The target was a Roadblock/LC7 domain-containing protein from Halobacteria.

Target sequence: MAERAHRLAEYCRDRLGDGLRAVGFHSDGDVELAYLRDDLKEQYPADRVQQFIESSRTIHRTVDELDATMGDPQASLHMLDEGLIVQFHFPGEDVVFLAMDSGVGRNFTQFVRECLDEMTE

Starting minibinder: SLVVVVPLADGTPVVIVVPLLDEDDGDDEGVLLPMIIAVDGRVYRFQIPPYKDLDDILYYALRNLRKKLFSENSRESRRLYRRVERAFRKHLR

Folding the sequences together gives this model.
Amino acid sequence: MAERAHRLAEYCRDRLGDGLRAVGFHSDGDVELAYLRDDLKEQYPADRVQQFIESSRTIHRTVDELDATMGDPQASLHMLDEGLIVQFHFPGEDVVFLAMDSGVGRNFTQFVRECLDEMTE
Amino acid sequence: SLVVVVPLADGTPVVIVVPLLDEDDGDDEGVLLPMIIAVDGRVYRFQIPPYKDLDDILYYALRNLRKKLFSENSRESRRLYRRVERAFRKHLR
């Protein structure tokens, strides 16, 4: 998980520049950050990130019950007032997450696919 | 699939599920894709054109929800649509 998060952080720093806020991962109950924009150090304590990841899992379980023809969720995007959070899901309830400023909209589905490719060798 | 979550003003999530498209799917003419929307315990299923960015997904969701919710001819359904529209418009600038 850490390796995936660091690869994503490198890619997203190159792609988003100052628009990238944070990249991290959740594995085995632990949250670690691979990248955090310097001005945001006080906003992303690990317990806040953990709570967000847990609440999004409830939404994903609901989605799994809706329609199997769509396949399993590969990514989820949370559109918040202050920005966007993307979560990428891996086996074992492992998650790599990405927080970024609003306004990354052009070819967003391609962006998500490229993120997945960077994390998958 | 790609899941898009937009919170309403009261925190209730609008959950949109669409296929995660690869780079070639945006050029496929005539293809309609499934979209599932869950909100307030209701589930709606639509067919939408291919999309490339997030604005497309939100636009197609609003357009289809408007048609469906107003066709239900109820004050509750129209009120639900307006709550969703208000939340989506924050992101559609």

All structures here were computed, and the effect of each edit was inferred from a predicted interface rather than measured.

With p.Lys52Thr included, the first mutant was predicted to track the parent sequence closely. Binder Lys52 sat in a loop and hydrogen-bonded to target Phe108 and Thr109 through its backbone. Threonine kept those bonds, so the long, charged side chain seemed dispensable.

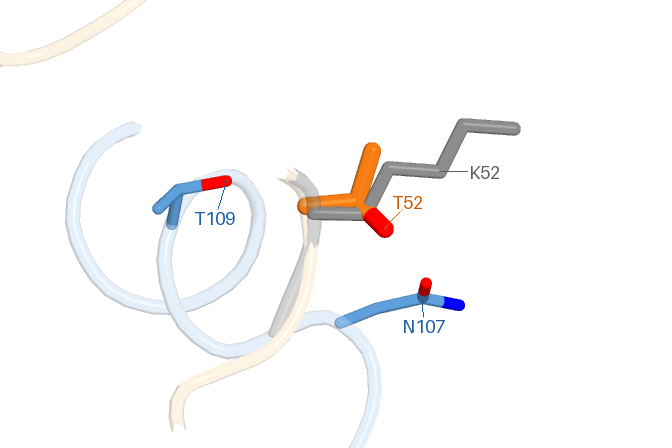
The binder's p.Lys52Thr near target Asn107 and Thr109, with the old side chain gray, the new one orange and target residues blue. Each close-up shows one of several predicted models, with close polar atoms joined by dashes; the text counts only contacts that most of the models share.

Under p.Ser1Gly, p.Val3Lys and p.His91Phe together, the modelled interaction was undisturbed. In the binder's first strand, Gly1 traded packing against target Met70 for a backbone bond to it. Lys3 kept valine's contacts, adding a salt bridge to target Asp64 and a hydrogen bond to the His60 backbone. In the second helix, Phe91 reached target Leu80 as well as Met79. The extra contacts brought no net benefit, perhaps because charged groups pay to shed their water.

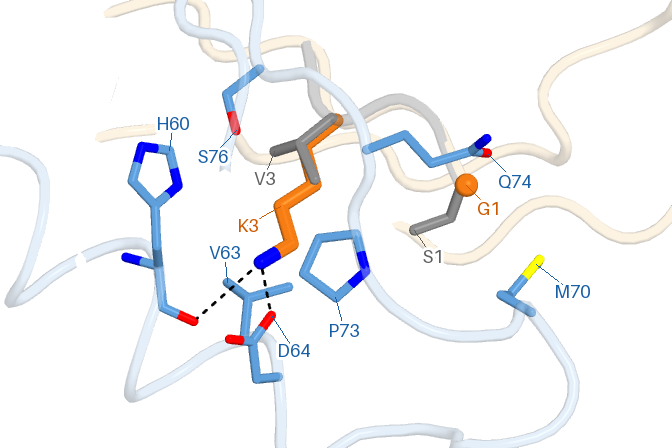
The edits p.Val3Lys and p.Ser1Gly among target His60, Val63, Asp64, Met70 and Gln74.

Modeling suggested that, upon p.Pro13Phe, p.Val17Ala and p.Leu21His, the binder lost affinity for the target. In its second strand, Phe13 gained a contact with target Ile59, while Ala17 only grazed Val63 and Met70, against which valine had rested. Loop residue 21 stayed marginal, near target Arg113. Lost packing or an altered strand shape could have been responsible, but this mutant could not separate the edits.

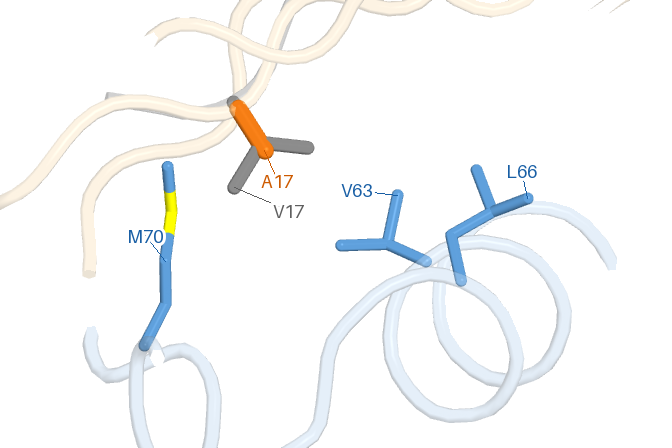
The edit p.Val17Ala beside target Val63, Leu66 and Met70.

Introduced into the parent sequence, p.Val3Ala produced no net change in predicted binding. Alanine gave up target Val63 and Pro73 but still touched Ser76 and kept the backbone bonds to Ala75 and Leu77. That strand-to-strand pairing apparently mattered more than side-chain bulk.

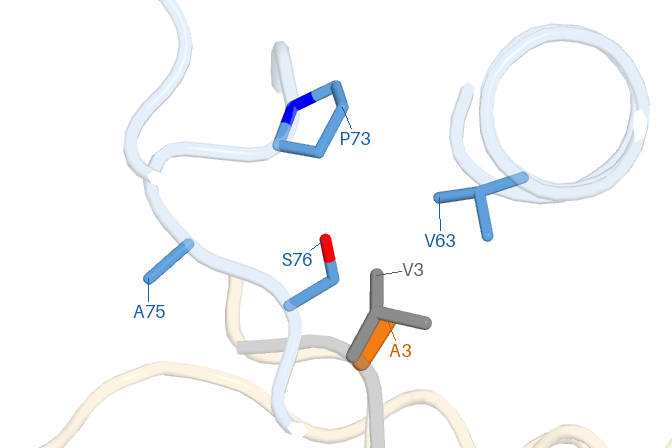
The edit p.Val3Ala with target Val63, Pro73, Ala75 and Ser76.

Carrying p.Ile36Thr, the binder was expected to perform much like the parent sequence. Ile36, in its third strand, had leaned on target Asp67 and Met70, whereas the smaller, more polar threonine only brushed them. This packing probably contributed little.

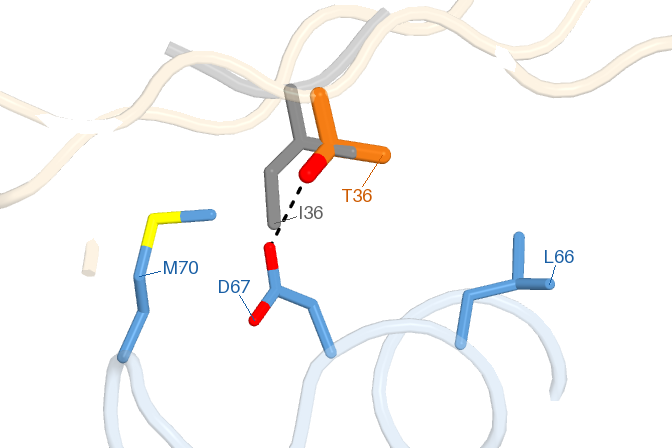
The edit p.Ile36Thr facing target Leu66, Asp67 and Met70.

The combination of p.Val6Ile, p.Pro34Met and p.Ile57Thr left the computed interaction about the same. Binder strand residues 6 and 34 remained hydrophobic and still lay against target Met79 and Met70, respectively. Residue 57, in the first helix, had no lasting contact in either form.

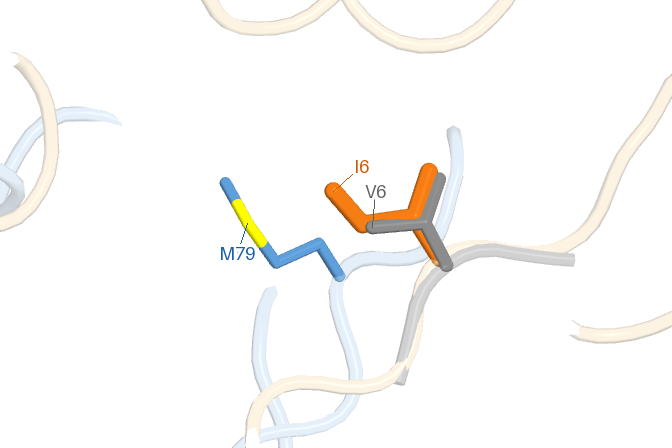
The edit p.Val6Ile next to target Met79.

Modeling indicated that, upon p.Val17Ala alone, the binder retained its affinity. Alanine lost target Val63 and hardly reached Met70, while binder Pro13 picked up Ile59. The earlier loss therefore probably involved p.Pro13Phe or p.Leu21His, or the way the edits combined.

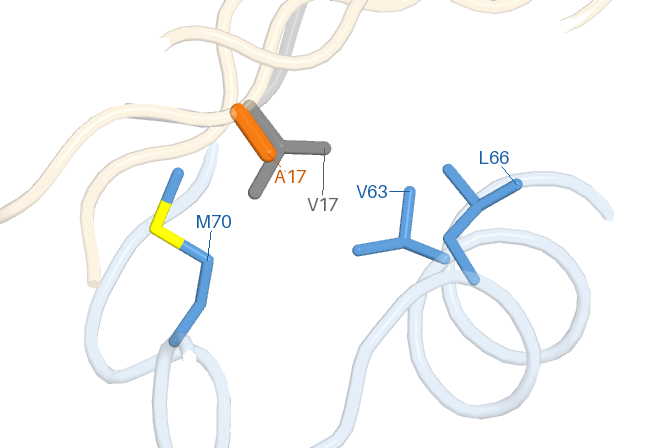
The edit p.Val17Ala with target Val63, Leu66 and Met70.

Placed in the parent sequence, p.Val3Thr produced a gain in predicted binding and was carried forward. Threonine released target Val63 and Pro73 while keeping Ser76 and the backbone bonds to Ala75 and Leu77. Binder Ser1 also gained a backbone bond to Ala75. Threonine is branched like valine, which favors strands, and its hydroxyl may have suited the neighboring serine. Still, alanine had made the same direct contacts without a gain, so contacts explained this only partly.

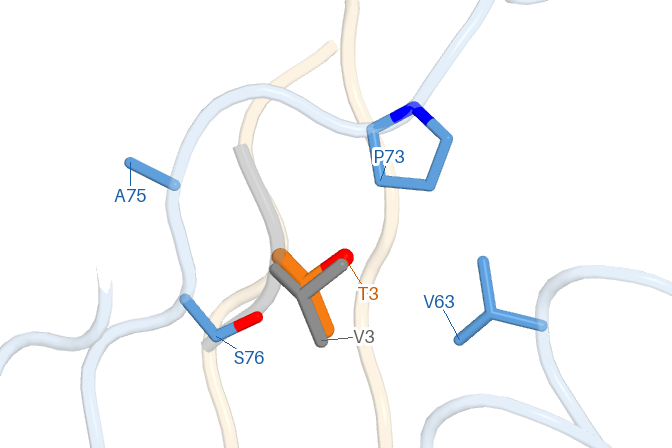
The edit p.Val3Thr beside target Val63, Pro73, Ala75 and Ser76.

With p.Lys52Arg added, the binder was predicted to stay level with the new parent sequence. In this background binder Lys52 only skimmed target Thr109, and the similarly charged arginine did likewise. The bond between binder Ser1 and target Ala75 disappeared at no evident cost, suggesting that it was not the whole basis of threonine's advantage.

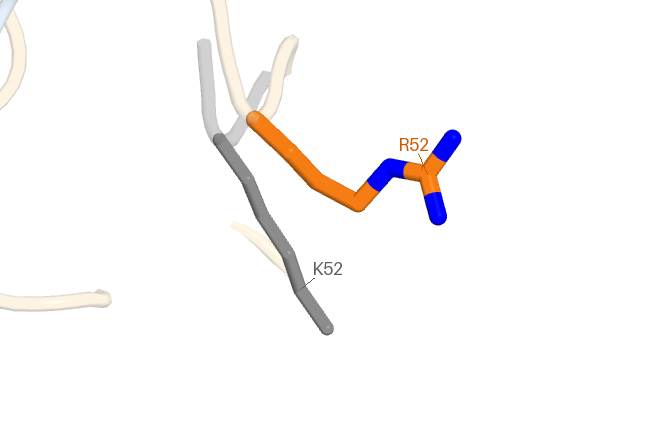
The edit p.Lys52Arg, with no target residue close enough to be drawn.

After p.Ile36Val, p.Gln47Pro and p.Lys52Arg, the modelled interaction was essentially unchanged. Binder Val36 kept target Asp67 and Met70 but lost Leu66, which isoleucine had reached in this parent sequence. Residue 47, in the fourth strand, stayed off the target, and Arg52 remained marginal.

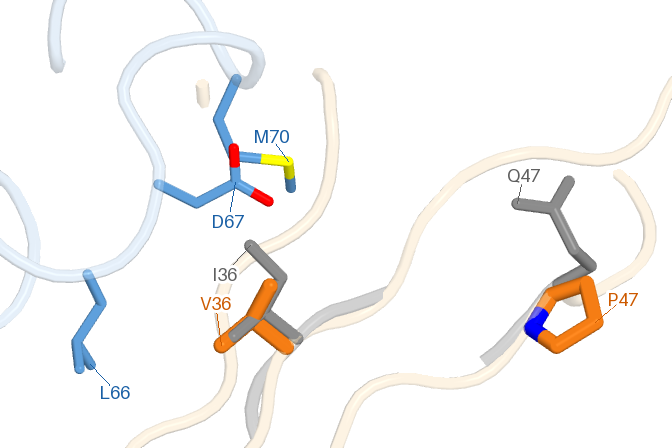
The edits p.Ile36Val and p.Gln47Pro, with target Leu66, Asp67 and Met70.

Upon p.Ile36Val by itself, modeling again showed the binder holding its affinity. This time valine kept only target Met70, losing Leu66 and Asp67. Like the threonine mutant, it suggested that close packing against this stretch of target helix was optional.

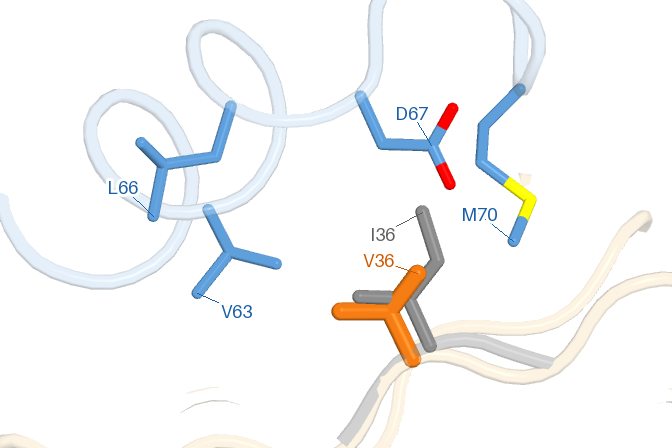
The edit p.Ile36Val near target Val63, Leu66, Asp67 and Met70.

Introducing p.Lys67Arg made no net difference to predicted binding. Neither side chain engaged the target from this site in the binder's first helix, and the positive charge was conserved.

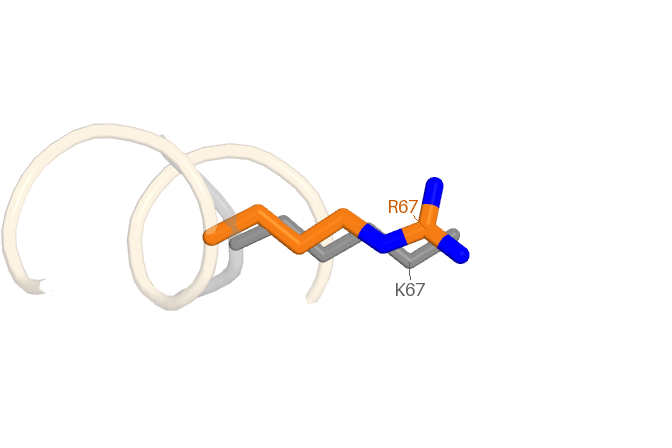
The edit p.Lys67Arg, with no target residue within drawing range.

With p.Leu69Met included, the mutant was expected to match the parent sequence. This exchanged one helix-friendly hydrophobic residue for another in the same binder helix, again without persistent target contact.

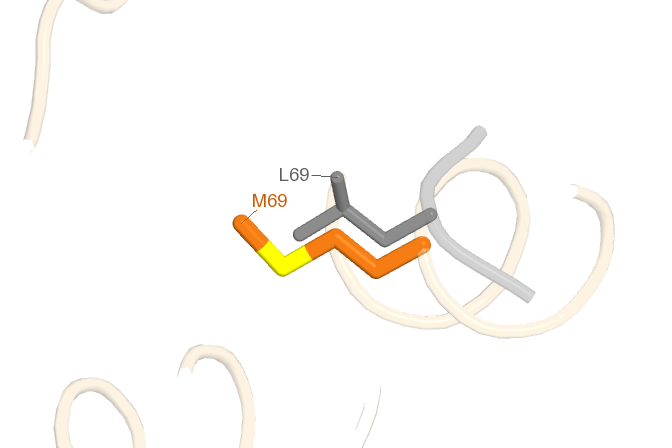
The edit p.Leu69Met, with no target residue near enough to show.

Under p.Tyr51Leu, the computed interaction held steady. The binder's loop tyrosine had rested on target Thr109, which leucine scarcely reached. Meanwhile binder Leu2, Val4 and Leu20 gained contacts with target Phe108, Leu77 and Thr109, respectively, possibly making up for the missing ring.

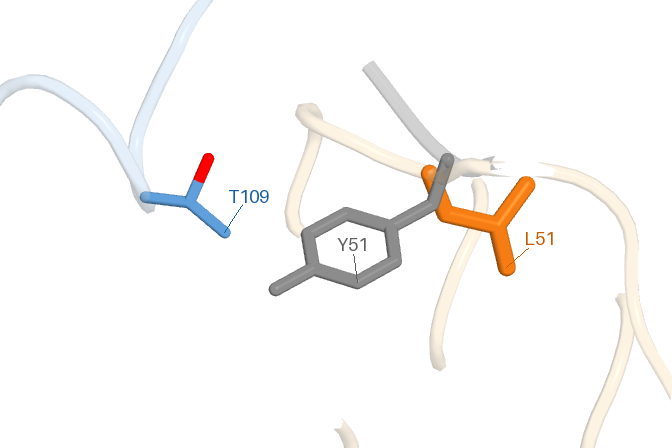
The edit p.Tyr51Leu beside target Thr109.

Modeling suggested that, upon p.Val4Ile, p.Val18Gln and p.Leu69Met, the binder gained affinity, and this mutant became the parent sequence. In the first strand, Ile4 reached target Leu77 as well as the Met79 that valine had touched. Gln18, in the second strand, only grazed target Met70 and Thr109, and Met69 stayed out of contact. Binder Leu2 also met target Phe108, and Lys52 regained its backbone bonds to Phe108 and Thr109.

Isoleucine's extra carbon plausibly filled the hydrophobic patch better. However, only p.Leu69Met had been tried alone, without effect, so neither of the other edits could be given the credit.

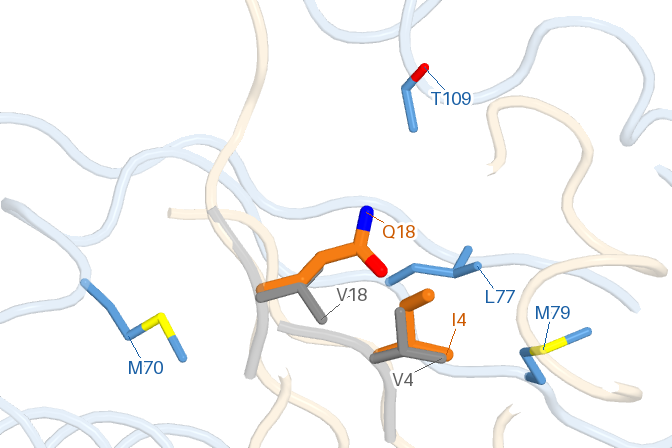
The edits p.Val4Ile and p.Val18Gln with target Met70, Leu77, Met79 and Thr109.

Introduced together into that parent sequence, p.Ile4Phe, p.Lys52Leu and p.Asp53His produced a loss in predicted binding, and were dropped. Binder Phe4 kept target Leu77 but lost Met79. Leu52 lay against target Thr109 without lysine's backbone bonds to it and Phe108. His53 still touched target Arg106, but its hydrogen bond moved from the backbone of Asn107 to that of Arg106. Binder Leu54 also lost its packing and backbone bond with target Gly105. A poorly fitting ring, a displaced loop or both could have explained the loss.

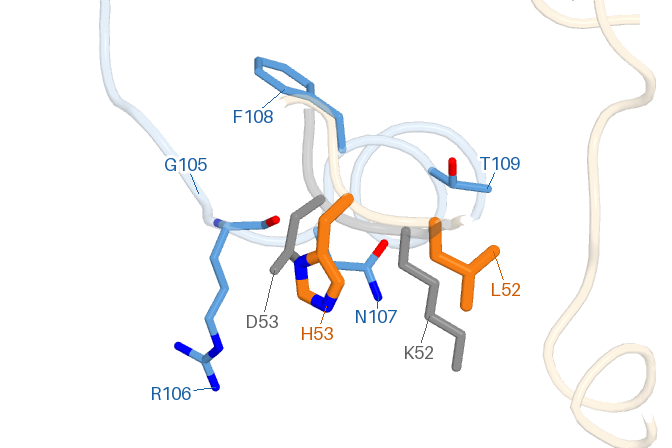
The edits p.Lys52Leu and p.Asp53His along target Gly105, Arg106, Asn107, Phe108 and Thr109.

With p.Leu54Met as its only edit, the mutant was predicted to underperform the parent sequence, and it was not kept. Leu54, in the binder's first helix, had nestled against target Leu77, Met79, Gly105 and Phe108, with a backbone bond to Gly105. Methionine kept the hydrophobic partners and reached Val104, but lost Gly105 entirely, while binder Leu2 lost target Phe108. The longer, more flexible side chain probably sat differently in this pocket. The previous mutant had also lost Gly105, hinting that this contact mattered.

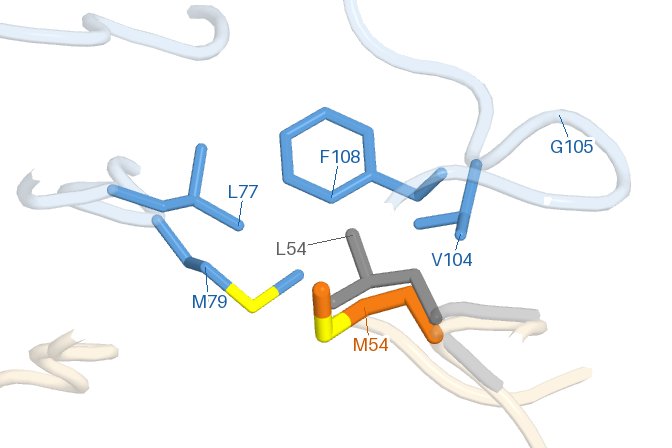
The edit p.Leu54Met among target Leu77, Met79, Val104, Gly105 and Phe108.

The best design overall combined p.Val3Thr, p.Val4Ile, p.Val18Gln and p.Leu69Met. It was predicted to bind better than the start, with a confidently modelled interface.

Final minibinder: SLTIVVPLADGTPVVIVQPLLDEDDGDDEGVLLPMIIAVDGRVYRFQIPPYKDLDDILYYALRNLRKKMFSENSRESRRLYRRVERAFRKHLR

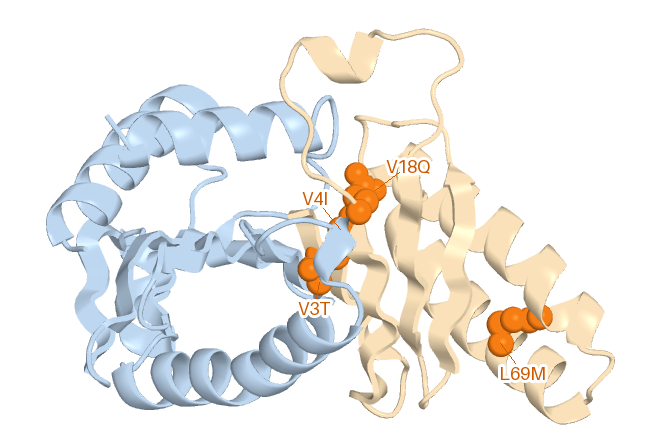
The final complex, with the target pale blue, the binder pale orange and side chains that differ from the start as orange spheres.

For this target, the predictions favored a binder strand whose residues 1, 3 and 5 paired through their backbone with the target stretch from Asp72 to Met79. Position 3 did best with small, branched, polar threonine. Around target Leu77, Met79 and Phe108, the preferred design used aliphatic side chains: Leu2, Ile4, Val6, Leu58 and especially Leu54, with its backbone bonded to target Gly105. The binder's Lys52 and Asp53 held the adjoining target segment, and its Asp22 and Lys90 formed salt bridges with target Arg113 and Asp81, though those bridges were never tested by editing.

Binder positions 17 and 36, facing the target's Val63 to Met70 helix, tolerated smaller side chains, and position 51 did not need a ring. Conservative swaps away from the interface offered nothing alone. The predictions argued against methionine at 54 and, less specifically, against the combinations that put phenylalanine at 4 or 13 alongside loop edits.